# Designing a nanobody against small ribosomal subunit protein bS6

The target was bacterial small ribosomal subunit protein bS6: MRKYELMLILNPELGDAGAATLLAEVKTELEAVGTKIDKEDIWGVKDLAYKINNSKTGYYVLFNLSLEKGDFFAVTNHFNLKKDIWRNMFVRLED

The starting nanobody, numbered sequentially rather than by an antibody scheme, was: EVQLVESGGGLVQAGGSLRLSCVASGIDVDLVYMAWYRQPPGNERDWVATIFGDYIRYADSVKGRFTVSRDNAKNTLYLQMNSLEPEDTATYYCWDLEHQIWGQGTLVTVSS

Folding the sequences together gives this model.
Amino acid sequence: MRKYELMLILNPELGDAGAATLLAEVKTELEAVGTKIDKEDIWGVKDLAYKINNSKTGYYVLFNLSLEKGDFFAVTNHFNLKKDIWRNMFVRLED
Amino acid sequence: EVQLVESGGGLVQAGGSLRLSCVASGIDVDLVYMAWYRQPPGNERDWVATIFGDYIRYADSVKGRFTVSRDNAKNTLYLQMNSLEPEDTATYYCWDLEHQIWGQGTLVTVSS
């Protein structure tokens, strides 16, 4: 299995409850393409290095993921359409 | 505009050490999700380490030998490489995952 990190920056105005709802959608989409979610690490509201949507903060979530085959292209396209997902950043770690 | 400039590469004998620098402008290195990658000659780019705030993670092949750090006053990310092996020969890049910006790279050659 290939190992990945996924860092999300969500709209911080969602709050913890709103973020949890959005993350449930994210996890469903990841699992639908065969992704195993090894860890979900909620970092919460943190300062941004630059403004996104006129905000100096974002809501950060880190996933550790495993994928047997394929890629995240379709998932990335869907995440890019979600208004409250400001950034999605996949890193391939190990083969 | 974000820019990353790597430096500190060179020729070193196996067992030696080097410290690479990645000087950033247009971002604060403390607040950005960053990584070190390396590209061995004729091969694909490999992940080396990730850093964001206090979160640091290393590839197994470098764990215990390489250390990532930063100097916020100089807005610089460092990679301290110890116990270098010929297999560590590569062009090393820093990478800003949020902006998807690479530096120009710095070549490290480890002779046996």

All structures and changes in binding were computed, and none was checked by experiment.

1. L31D/Y33L was predicted to diminish binding relative to the starting design. In CDR1, L31 had rested against target L48 and A49, while Y33 had hydrogen-bonded to target E5 and covered M7 and V91. The candidate could not be placed reliably. A charge beside nonpolar residues or the missing hydroxyl may have been responsible.

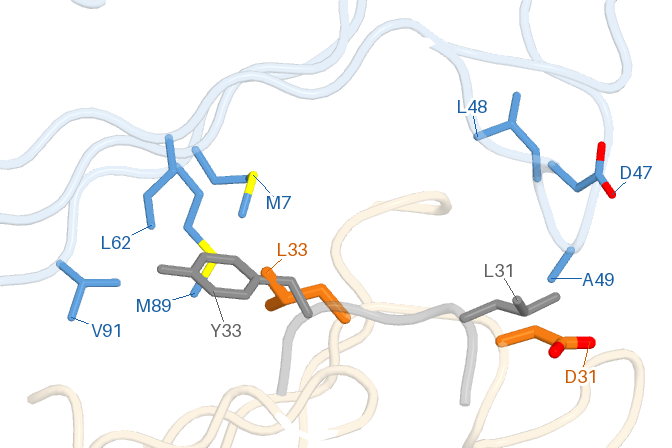
L31D/Y33L near target M7, L48, A49 and V91, with old side chains gray, new ones orange and target residues blue. Dashes in these pictures mark polar contacts in a single prediction; some don't hold up in repeat predictions, and the text doesn't count them.

2. F52L/L97V scored far above the starting design and became the current lead. In CDR2, L52 kept phenylalanine's contacts with target W43 and Y60 and added M7. In CDR3, V97 retained target V91 and added M89. Smaller hydrophobic side chains may have fitted the target's strands more closely, though neither mutation was tested alone.

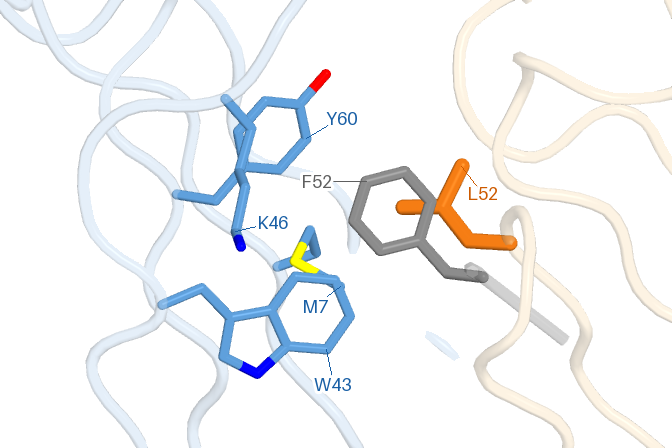
F52L beside target M7, W43 and Y60.

3. D30E/V32W/Y55W was predicted to boost binding and replaced the current lead. W32 reached target A49 and Y50, whereas valine had made no lasting contact. W55 stayed against target E5, W43 and L62 but lost tyrosine's hydrogen bond to E5, and binder position 30 remained unengaged. The added packing may have outweighed the lost bond.

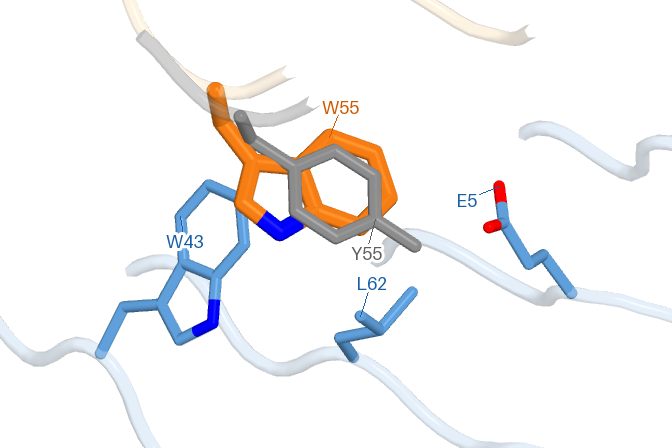
Y55W beside target E5, W43 and L62.

4. With W55F/R57K, the nanobody was predicted to bind far worse than the current lead. F55 kept target W43 but lost E5 and L62. Binder R57 had formed a salt bridge with target E5 and a hydrogen bond with N64, both of which lysine only grazed. The combined loosening around E5 was a plausible cause.

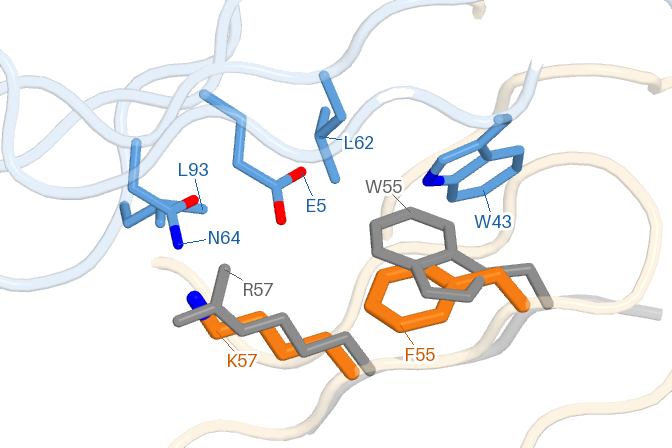
W55F/R57K near target E5, W43, L62 and N64.

5. A59V/E98R was computed to be strongly unfavorable, and no dependable binding geometry emerged. Binder A59 had only brushed target E94, but E98 had formed a salt bridge with target R87, hydrogen-bonded to Y50 and lain against Y50 and M89. Placing a positive charge beside R87 was the likelier problem.

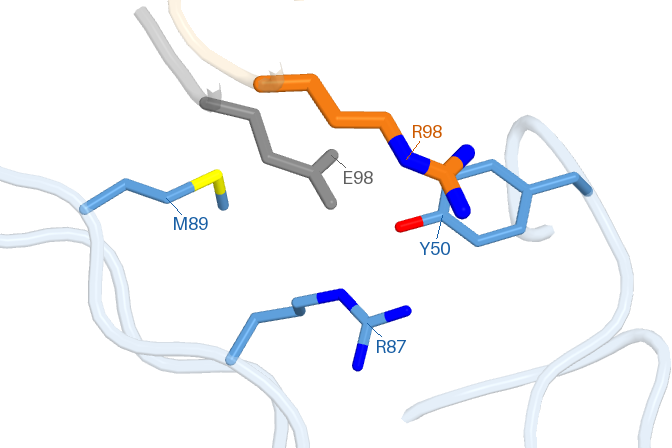
E98R overlaid on the earlier design's pose, near target Y50, R87 and M89.

6. T50I/E98Q scored far below the current lead and left the binder's placement uncertain. Binder T50 had lightly touched target E5 and V91. Glutamine at binder position 98 kept glutamate's shape without its charge, suggesting that the salt bridge to target R87 mattered, although the bulkier isoleucine could also have interfered.

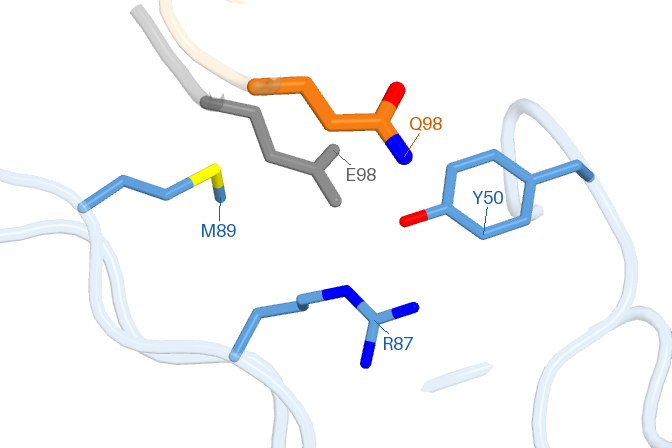
E98Q overlaid on the earlier design's pose, beside target Y50, R87 and M89.

7. W32F/Y33R/T50V was predicted to diminish binding sharply. W32 had contacted target A49 and Y50, and binder T50 had contributed little contact. Y33 had bonded to target E5 while covering M7, M89 and V91. Arginine probably suited that nonpolar patch poorly, but there was no reliable model of the new contacts.

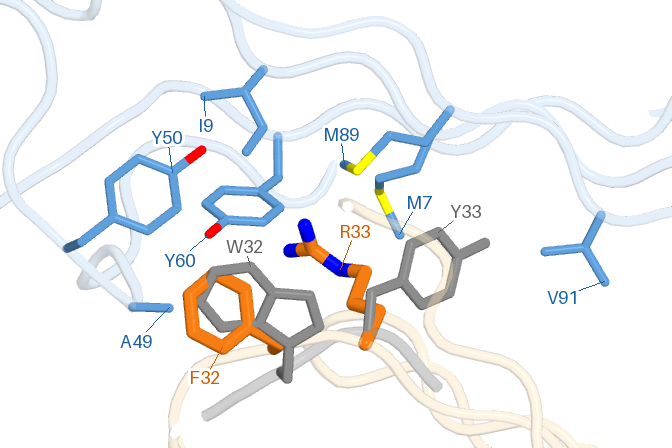
W32F/Y33R overlaid on the earlier design's pose, near target M7, A49, Y50, M89 and V91.

8. The L52I/W55Y/A59V candidate was predicted to bind much worse. I52 exchanged target W43 and Y60 for M7, Y55 held only W43, and V59 lost a faint contact with E94. Elsewhere, binder L31 left target A49, and binder D60 lost its backbone hydrogen bond to target E94. Such scattered losses suggested a shifted binder, perhaps caused by the two new beta-branched side chains.

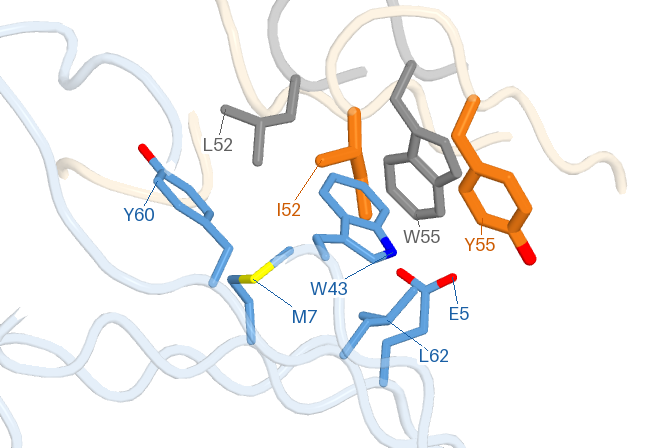
L52I/W55Y among target E5, M7, W43, Y60 and L62.

9. W32Q/W55Y scored above the current lead and took its place. Y55 regained the hydrogen bond to target E5 while keeping the packing on E5, W43 and L62. Q32 only skimmed target A49 and Y50, but binder L31 gained packing against target L48, as did binder E98 against target R87. The restored bond and these neighboring adjustments may have shared in the gain.

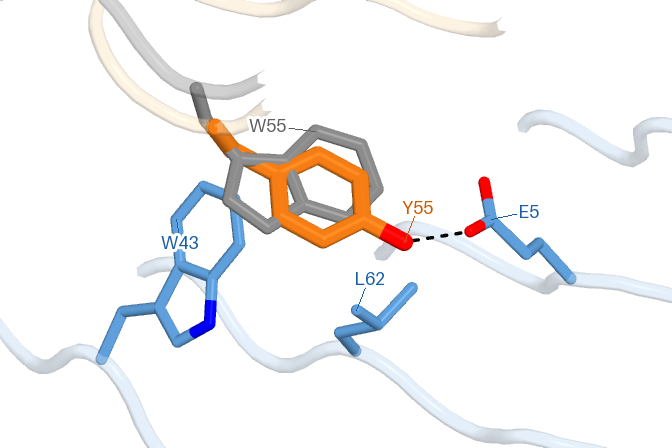
W55Y beside target E5, W43 and L62.

10. L31V/Q100R was computed to be unfavorable. The shorter V31 kept target A49 but no longer reached L48, and neither side chain at binder position 100 engaged the target consistently. Losing leucine's reach into this target loop was the simplest explanation.

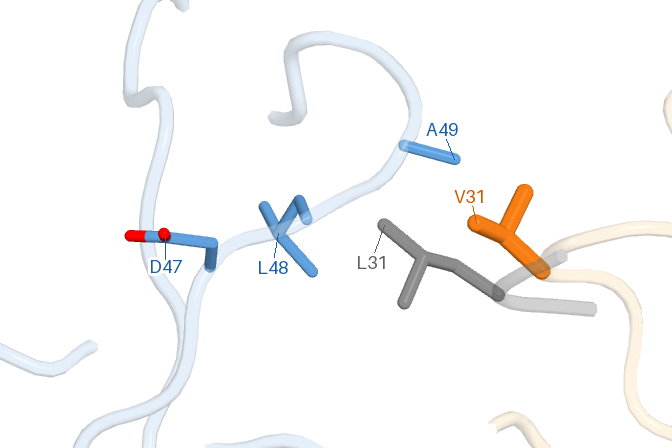
L31V beside target D47, L48 and A49.

11. L52E/V97L scored far below the current lead, without a trustworthy model of the complex. L52 had nestled among target M7, W43 and Y60, where burying a carboxylate would probably be costly. V97, which had contacted target M89 and V91, also returned to the larger leucine, so the blame could not be divided.

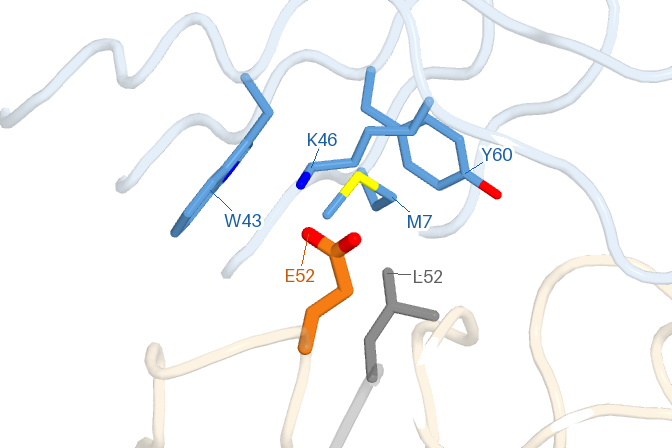
L52E near target M7, W43, K46 and Y60.

12. L31F/Y55L/E98H was predicted to diminish binding greatly, and its contacts could not be assigned. The mutations enlarged the side chain facing target L48 and A49, removed a hydroxyl bonded to target E5, and took away the negative charge paired with target R87. Any of these could have contributed.

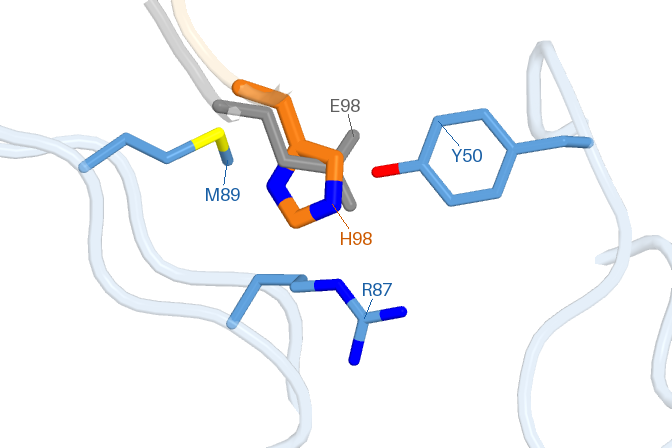
E98H beside target Y50, R87 and M89.

13. Q32W/Q100R scored about level with the current lead, which was retained. W32 settled against target A49 and Y50, while R100 found no stable partner. Meanwhile, binder L31, V97 and E98 lost packing against target L48, M89 and R87, respectively. The tryptophan's new contacts appeared to be offset by losses nearby.

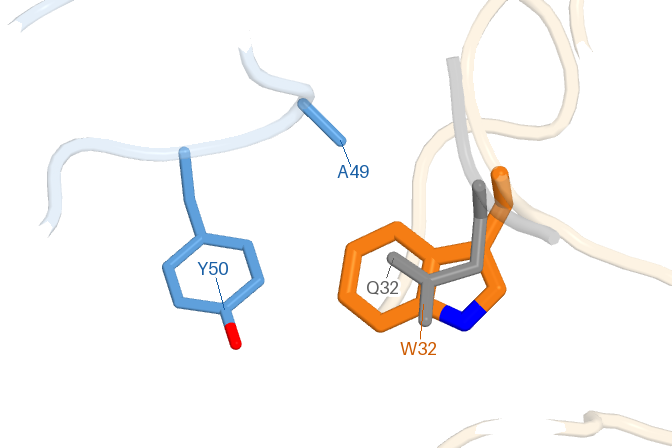
Q32W beside target A49 and Y50.

14. Y55F/R57S was computed to be roughly neutral and was not carried forward. F55 preserved packing against target E5, W43 and L62 without the hydrogen bond, and S57 gave up the salt bridge to E5 and the bond to N64. However, binder T50 now packed against and hydrogen-bonded to E5. That replacement may explain the contrast with candidate 4, which also carried F55 and lacked R57.

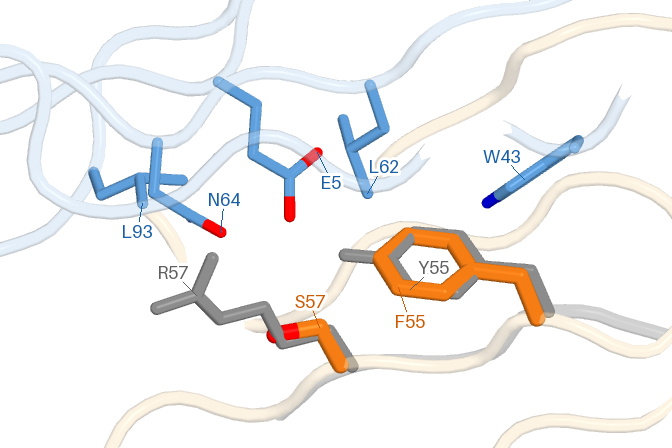
Y55F/R57S near target E5, W43, L62 and N64.

15. With Y33L/Y55H/E98M, the nanobody was predicted to bind far worse. Both tyrosines had hydrogen-bonded to target E5, and E98 had bonded to target Y50 and R87. No convincing arrangement emerged, possibly because both polar anchoring sites were disturbed together.

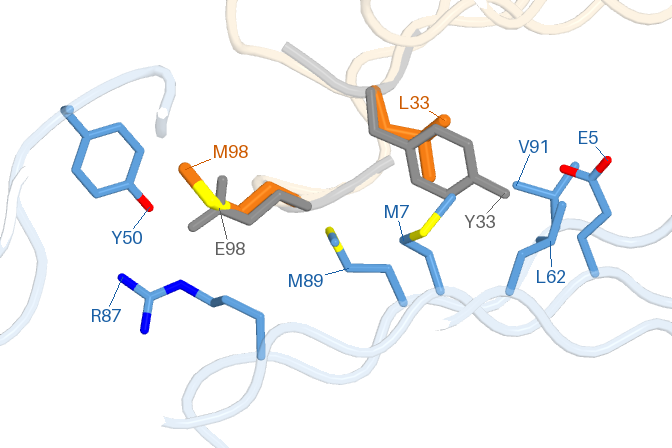
Y33L/E98M overlaid on the earlier design's pose, near target E5, M7, Y50, R87 and M89.

16. L31H/Q32R/Y33N was computed to be highly unfavorable and could not be positioned with confidence. Q32 had made only glancing contacts, but L31 had covered target L48 and A49, and Y33 had spanned target E5, M7, M89 and V91. The more polar replacements probably matched these largely nonpolar surfaces poorly.

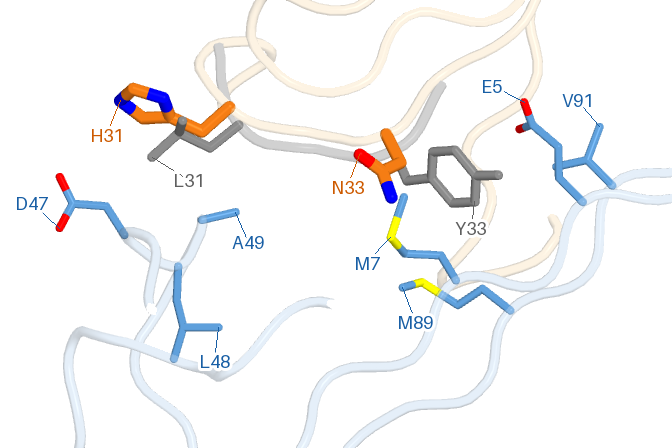
L31H/Y33N overlaid on the earlier design's pose, near target E5, M7, L48, A49 and V91.

17. L52M/A59S left predicted binding essentially unchanged, so the current lead stayed. M52 held target W43 and Y60 but lost M7, and S59, like alanine, scarcely met target E94. A flexible hydrophobic side chain seemed an adequate substitute for leucine.

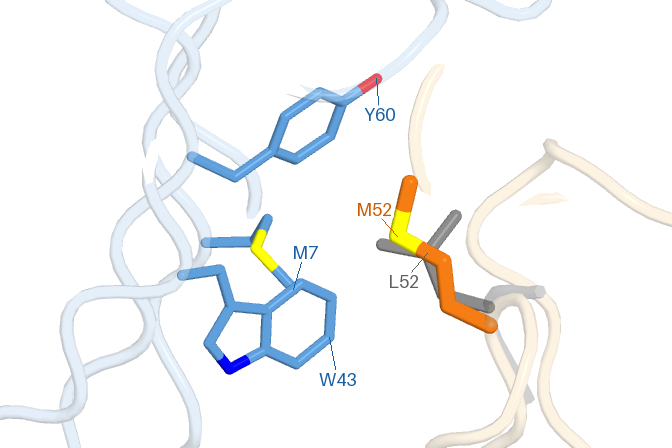
L52M beside target M7, W43 and Y60.

The best design overall was candidate 9, which carried D30E/V32Q/F52L/L97V relative to the start and was predicted to bind far better, through a confidently modelled interface.

Its sequence was: EVQLVESGGGLVQAGGSLRLSCVASGIDVELQYMAWYRQPPGNERDWVATILGDYIRYADSVKGRFTVSRDNAKNTLYLQMNSLEPEDTATYYCWDVEHQIWGQGTLVTVSS

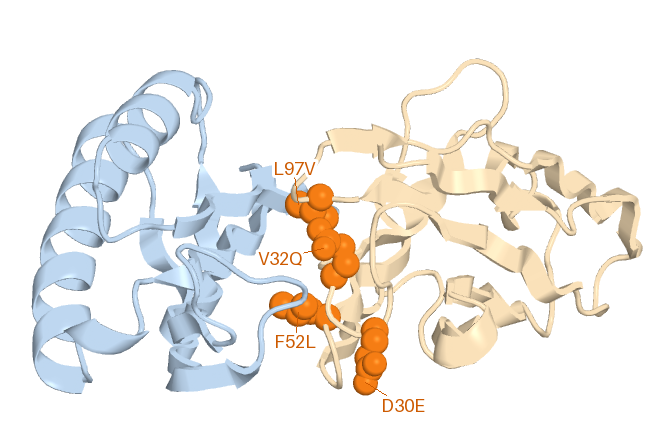
The final complex, with the target pale blue, the binder pale orange and side chains that differ from the start shown as orange spheres.

Against this target, the predictions favored hydrophobic packing across the strands, supported by polar contacts to target E5 and R87. Binder position 52 suited leucine or methionine against target W43 and Y60, position 97 suited valine against target M89 and V91, and position 31 suited leucine against target L48 and A49. Binder Y33 combined packing with a hydrogen bond to target E5, while binder E98 paired with target R87 and Y50. Every candidate that replaced Y33 or E98 scored lower, though always alongside other mutations.

An aromatic ring was favored at binder position 55, against target W43 and L62. Binder Y55 and R57 supplied further bonds to target E5, but these appeared dispensable when binder T50 took over. Framework residues Y37, W47 and D60 held the target's R92 to E94 stretch. The predictions argued against charge at binder positions 31, 33 and 52, shortening L31, and losing the negative charge at 98, and extra bulk at 32 offered no consistent advantage.